# Questions at the Interface: An Antibody Fv Against a DUF3037 Family Protein

Target, a DUF3037 family protein from Actinomycetes (possibly one domain of it): MSTLAYQYVVLRAVPRIEREEFVNIAVVLHCKESNYLALRSGPWRERVLALDPAADTGAIARSLEGVAQVCAPPDGHFASEMTTSERFGWLAAPRSVVVQPGPAHGGTTADPVAQLTALCSEYVDVPRDS
Starting binder, an antibody Fv given as heavy-chain then light-chain: VH: EVQLEESGPELVKPGASVKISCKASGYSITTSFMNWLRQKPGQGLEWIGWVFKNKARYNEKFKDKATLTADTSSSIVYMHLSSLTSDDNAVYFCTRRTLDIWFDYWGEGTLLTVSS VL: DILMTQTPLSLPVSLGDQASISCRSSQSLQYSRGIYFLEWYLQKPGQSPTLLIYKASNRFSGVPDRFSGSGSGTDFTLKISRVEAEDLGVYYCFQGSKLPGTFGAGTKLEVK

The structures here are modelled, and every statement about binding is a computed prediction, not a measurement. Residues are numbered sequentially along each chain.

The target site combines helices with the loops beside them. Its greasy patch includes V67, F78, M82, W90 and L91; around it lie the acidic E65, E81 and E86 and the basic R62 and R95. In the starting model, heavy-chain F33 and F52 cover M82, while heavy-chain K53, K55 and R57 pair with the acids. Heavy-chain L99 and D100 meet R95, and the light-chain sits along the edge.

Each mutant is compared with the reference, the best design so far. At first, that is the starting binder.

## 1. Light-chain position 54

Q: Does the light-chain mutant Y to I at position 54, in the framework, represent an improvement in predicted binding to the target?

A: No, a predicted regression; the reference stays. Y54 rests against target V97, but the model cannot place I54 reliably. Isoleucine is still greasy, so the loss may reflect the missing ring or hydroxyl.

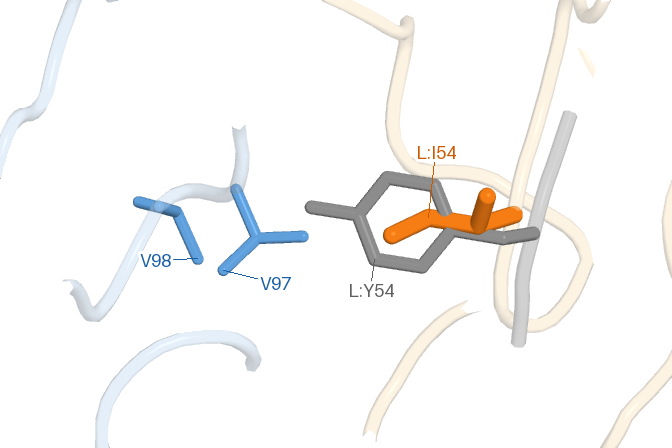
Light-chain Y to I at position 54, with the old side chain in gray, the new one in orange and target residues V97 and V98 in blue. Here and below, any dashes link polar atoms that lie close in one sampled model; the text follows the consensus of the predictions, so the two can differ.

## 2. Heavy-chain position 31

Q: True or false: T to S at position 31, in heavy-chain CDR-H1, would cost the binder some of its predicted binding?

A: False; predicted binding is retained, at about the same level, and the reference is unchanged. T31 sits against target G89 and A93, and S31 touches them and W90 only lightly. Both side chains are small and carry a hydroxyl, which probably explains the small effect.

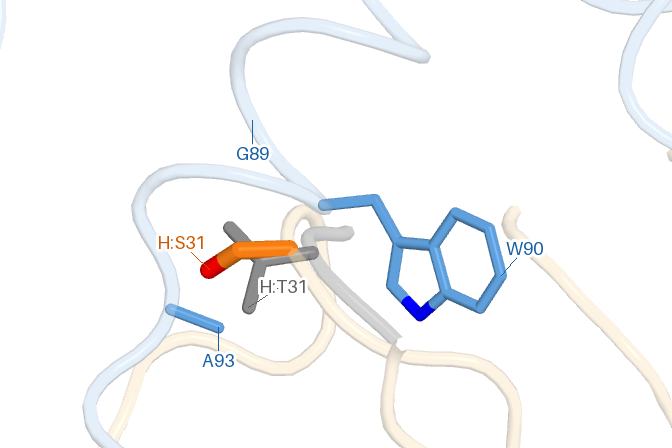
Heavy-chain T to S at position 31, near target residues G89, W90 and A93.

## 3. Heavy-chain positions 52 and 99

Q: How would you characterise the impact of two heavy-chain mutations made together, F to S at position 52 in CDR-H2 and L to G at position 99 in CDR-H3, on the predicted bound state?

A: It is strongly destabilised, so the reference stays. F52 covers target M82 and E86, and L99 covers V67 and R95; neither replacement is placed reliably. The likely reason is the loss of two greasy side chains at once, though their shares cannot be separated.

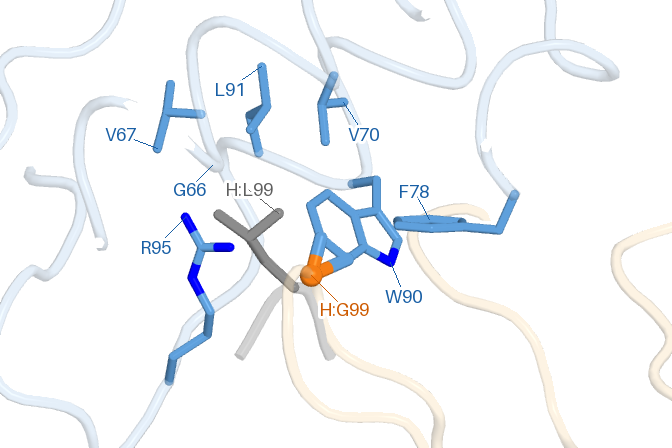
Heavy-chain L to G at position 99, with target residues including V67, W90, L91 and R95.

## 4. Heavy-chain position 99 and light-chain position 58

Q: Is a mutant with heavy-chain L to W at position 99, in CDR-H3, and light-chain N to V at position 58, in CDR-L2, predicted to bind the target better?

A: No, it is predicted to bind worse, and the reference stays. L99 lies on target V67 and R95, whereas N58 only grazes A59. Neither new side chain has a reliable placement. Tryptophan may be too bulky for position 99, but the light-chain mutation could also contribute.

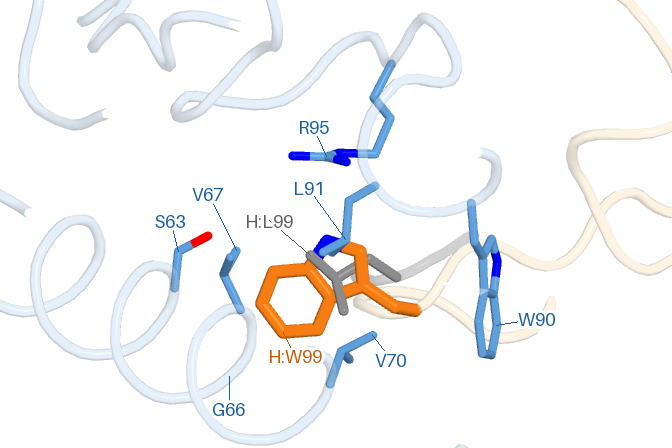
Heavy-chain L to W at position 99, with target residues including V67, W90, L91 and R95.

## 5. Heavy-chain position 101 and light-chain position 54

Q: True or false: heavy-chain I to V at position 101, in CDR-H3, together with light-chain Y to F at position 54, would cost the binder some of its predicted binding?

A: True, some binding is predicted to be lost; the reference stays. Both original residues lean on target V97, and neither replacement is confidently placed. Phenylalanine keeps the ring of Y54 but drops its hydroxyl, which may matter. The valine came along too, so the cause remains open.

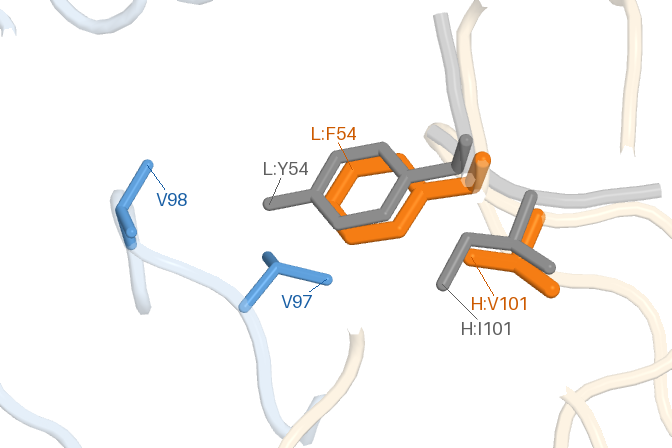
Light-chain Y to F at position 54 and heavy-chain I to V at position 101, beside target residues V97 and V98.

## 6. Heavy-chain position 99

Q: What does the single heavy-chain mutation L to V at position 99, in CDR-H3, do to the predicted bound state?

A: It is stabilised, and this mutant becomes the reference. L99 covers target V67 and R95; V99 settles against W90 and L91. A compact greasy side chain probably suits this patch, offering more than glycine and less bulk than tryptophan.

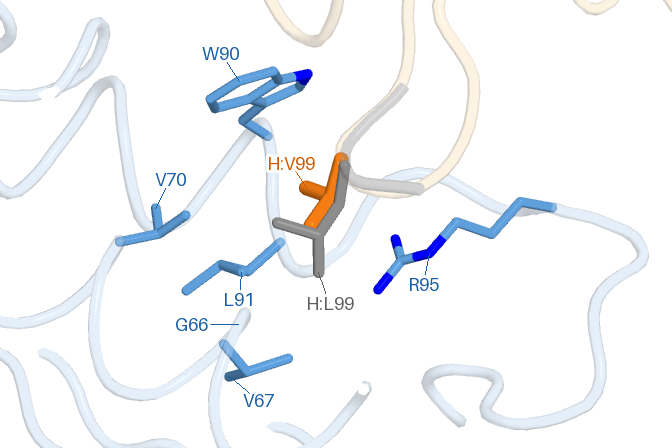
Heavy-chain L to V at position 99, with target residues including V67, W90, L91 and R95.

## 7. Heavy-chain positions 31 and 33

Q: Does combining heavy-chain T to S at position 31 with F to L at position 33, both in CDR-H1, improve predicted binding to the target?

A: Yes, a predicted improvement, and the pair enters the reference. S31 again makes only light contact with G89, W90 and A93. L33 keeps W90 but gives up F33's contact with M82, which W50 and K55 now cover, while F52 reaches W90. The smaller leucine may make room for these neighbours. T to S alone was neutral earlier, which points towards leucine, but that test used a different reference.

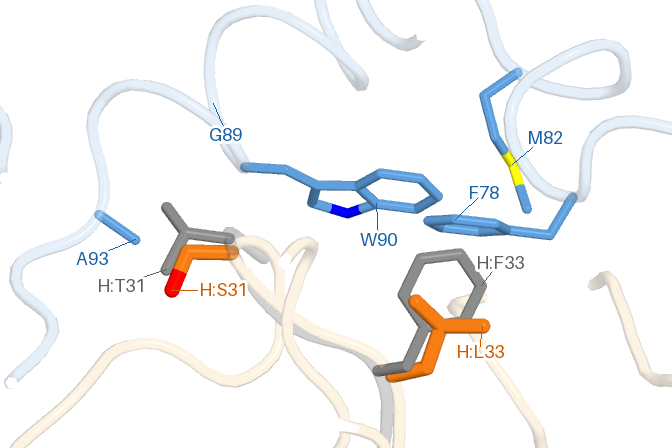
Heavy-chain T to S at position 31 and F to L at position 33, with target residues F78, M82, G89, W90 and A93.

## 8. Heavy-chain position 100 and light-chain position 31

Q: True or false: heavy-chain D to T at position 100, in CDR-H3, with light-chain Y to N at position 31, in CDR-L1, would cost the binder some of its predicted binding?

A: True, and the predicted loss is large; the reference stays. D100 forms a salt bridge with target R95 and touches V97, but T100 holds no steady contact. Light-chain Y31 leaves H77, and N31 meets P74 and D75 in a different pose. Threonine has no charge to offer R95, a plausible part of the loss, though the two mutations cannot be separated.

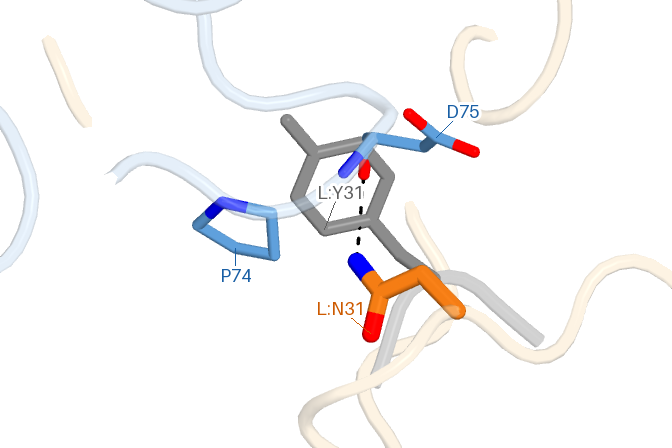
Light-chain Y to N at position 31, with the old binder laid onto the new pose and target residues P74 and D75 shown.

## 9. Heavy-chain position 28

Q: How would you characterise the impact of heavy-chain S to T at position 28, in CDR-H1, on the predicted bound state?

A: It is destabilised, and the reference stays. Neither S28 nor T28 holds a steady contact with the target, so the contacts do not explain this result.

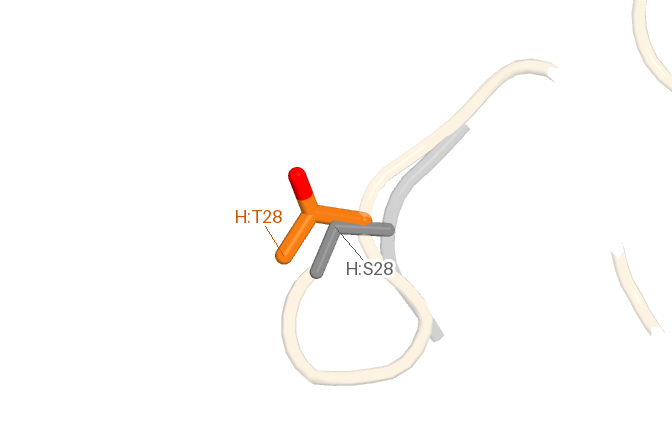
Heavy-chain S to T at position 28, with no target residue close enough to be drawn.

## 10. Heavy-chain position 31

Q: Does heavy-chain S to W at position 31, in CDR-H1, represent an improvement in predicted binding?

A: No, a large predicted regression; the reference stays. W31 gains contact with target E86 and G89, while T98 meets R95 and D100 hydrogen-bonds to S63. In exchange, W50 loses M82, F52 loses W90, and K53 loses its salt bridge with E86. The large ring system probably disturbs its neighbours more than its own contacts repay.

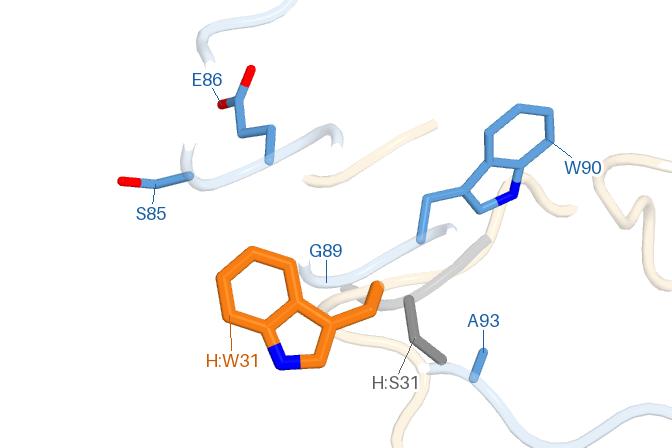
Heavy-chain S to W at position 31, with target residues including E86, G89, W90 and A93.

## 11. Heavy-chain positions 100 and 105

Q: True or false: heavy-chain D to A at position 100 and Y to F at position 105, both in CDR-H3, would together cost the binder some of its predicted binding?

A: True, with a large predicted loss; the reference stays. D100 pairs with target R95 and touches V97, while Y105 only brushes S96. Neither new side chain is reliably placed. Alanine, like threonine before it, lacks the negative charge, a likely contributor, but Y105 changed as well.

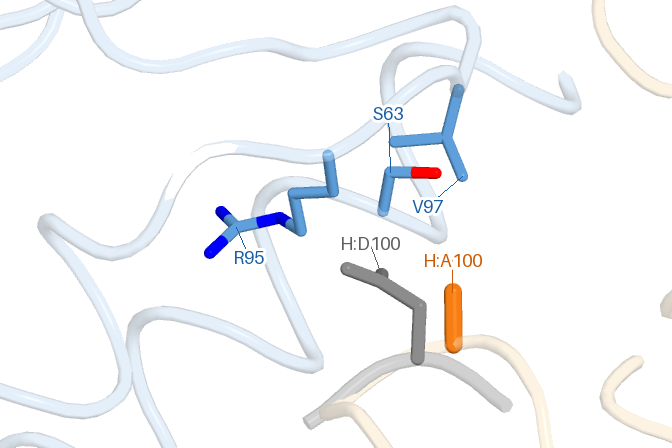
Heavy-chain D to A at position 100, with target residues S63, R95 and V97.

## 12. Position 55 in both chains

Q: What happens to the predicted bound state when heavy-chain K to N at position 55, in CDR-H2, is combined with light-chain K to S at position 55, in CDR-L2?

A: It is strongly destabilised, and the reference stays. Heavy-chain K55 bridges to target E86, hydrogen-bonds to the backbone of E81 and covers M82; N55 holds nothing steadily. Light-chain K55 only grazes S63, and S55 does no better. S31 and Y27 pick up contacts, but W50 loses M82 and V99 loses R95. Losing a positive charge beside acidic residues is the likeliest cause, though both chains changed.

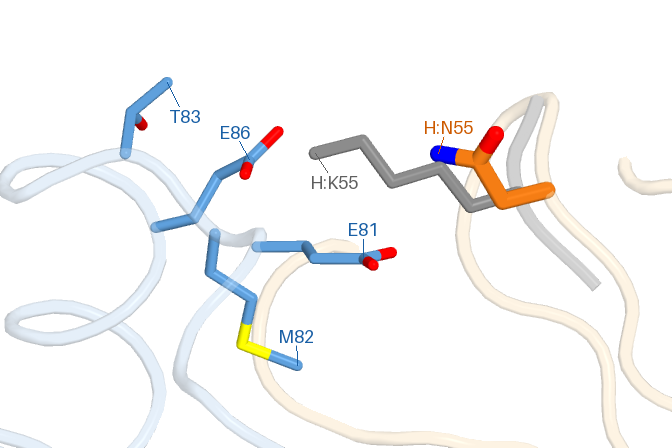
Heavy-chain K to N at position 55, with target residues E81, M82, T83 and E86.

## 13. Heavy-chain position 101

Q: Does heavy-chain I to N at position 101, in CDR-H3, represent an improvement in predicted binding to the target?

A: Yes, a predicted improvement, and N101 joins the reference. I101 leaves V97, and N101 lightly touches H77 and F78 as the pose shifts. The backbone of S31 now hydrogen-bonds to W90, and L33 reaches F78 and M82. K53 loses E86, K55 loses M82 and V99 loses V70. The benefit probably comes from this rearrangement, not from N101's own slight contacts.

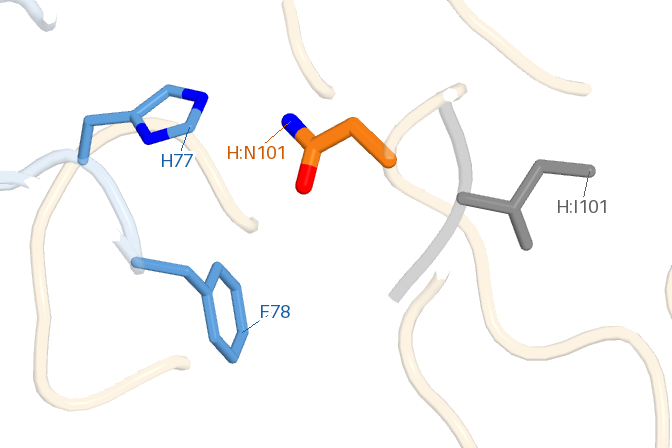
Heavy-chain I to N at position 101, with the old binder laid onto the new pose and target residues H77 and F78 shown.

## 14. Heavy-chain position 97

Q: True or false: heavy-chain R to W at position 97, in CDR-H3, would cost the binder some of its predicted binding?

A: True, and the predicted loss is large; the reference stays. Both R97 and W97 lie against target F78, but the pose shifts. V99 regains V70 and D100 regains R95 and V97, yet the S31 backbone bond to W90 disappears, as do L33's contact with M82 and W47's with F78. Tryptophan's bulk may force this costly exchange.

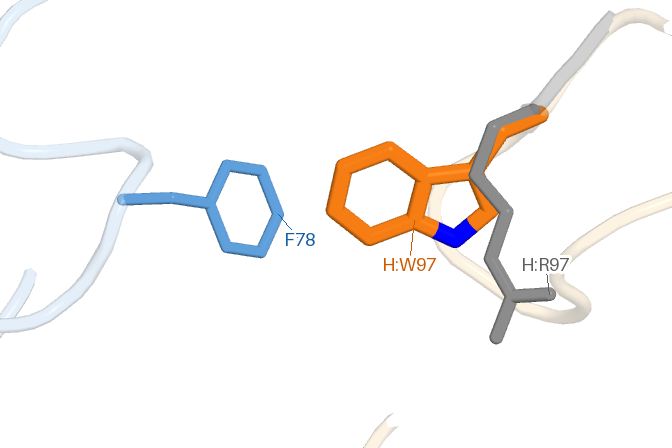
Heavy-chain R to W at position 97, with the old binder laid onto the new pose and target residue F78 shown.

## 15. Heavy-chain position 28 and light-chain position 97

Q: How would you characterise the impact of heavy-chain S to T at position 28, in CDR-H1, with light-chain S to L at position 97, in CDR-L3, on the predicted bound state?

A: It is stabilised, and the pair enters the reference. T28 now rests on target P94, which S28 only grazed; L97 still has only light contact with G76 and H77. Threonine's extra methyl group may help at P94. The same mutation alone was unfavourable in an earlier reference, so neither change can claim the credit.

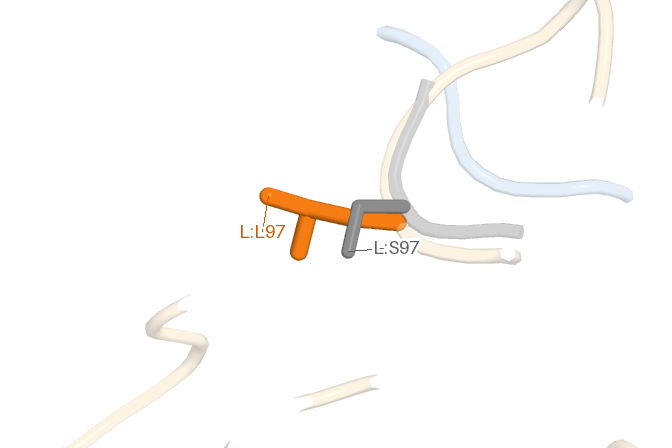
Light-chain S to L at position 97, with no target residue close enough to be drawn.

## 16. Heavy-chain position 28 and light-chain position 35

Q: Does heavy-chain T to F at position 28, in CDR-H1, with light-chain I to N at position 35, in CDR-L1, improve predicted binding?

A: No; predicted binding is about the same, and the reference stays. F28 still covers target P94, and N35, like I35, only grazes E65. Light-chain Y31 gains a hydrogen bond to E65 but leaves P74, and heavy-chain R57 loses its bond to the backbone of H77. These gains and losses may roughly cancel.

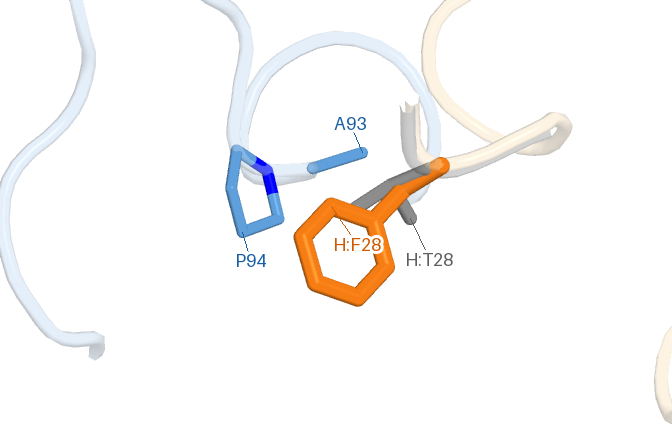
Heavy-chain T to F at position 28, near target residues A93 and P94.

## The final design

The last reference is the overall best, predicted to bind far better than the starting binder. It carries heavy-chain T28, S31, L33, V99 and N101, and light-chain L97.

Final binder, heavy-chain then light-chain: VH: EVQLEESGPELVKPGASVKISCKASGYTITSSLMNWLRQKPGQGLEWIGWVFKNKARYNEKFKDKATLTADTSSSIVYMHLSSLTSDDNAVYFCTRRTVDNWFDYWGEGTLLTVSS VL: DILMTQTPLSLPVSLGDQASISCRSSQSLQYSRGIYFLEWYLQKPGQSPTLLIYKASNRFSGVPDRFSGSGSGTDFTLKISRVEAEDLGVYYCFQGLKLPGTFGAGTKLEVK

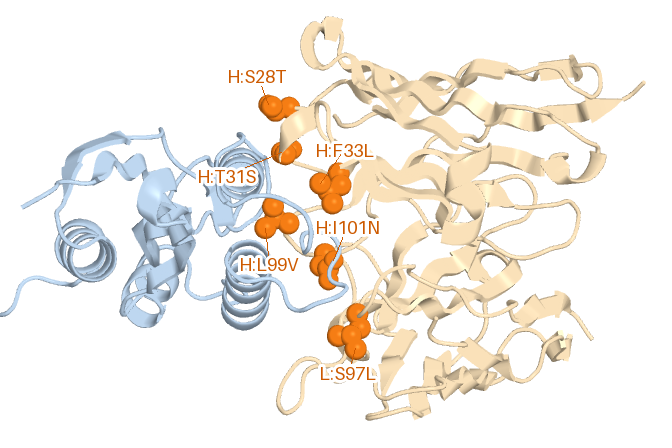
The whole final complex, with the target in pale blue, the binder in pale orange and the side chains that differ from the start as orange spheres.

## What this target wants from a binder

The predictions favor a compact, greasy heavy-chain core over F78, M82, W90 and L91. Valine at position 99 is the clearest case: it outperforms leucine, while glycine and tryptophan fare badly in mutants that carry other changes too. Leucine at 33 looks helpful, and F52 is best kept, though neither was tested alone.

Around that core, charge should answer charge. Heavy-chain K55 faces E81 and E86, and R57 faces E81. An acid at position 100 looks valuable: it pairs with R95 in early models and hydrogen-bonds to S63 in the final one. The evidence for K55 and D100 comes from paired mutations, so it is suggestive only.

Position 31 of the heavy-chain favors a small residue, and position 97 favors arginine; tryptophan is best avoided at both. Position 101 accepts asparagine, so a greasy contact with V97 is not essential there. Position 28 depends on its surroundings. On the light-chain, tyrosine at 54 seems worth keeping, since isoleucine is unfavourable alone and phenylalanine is unfavourable alongside another change.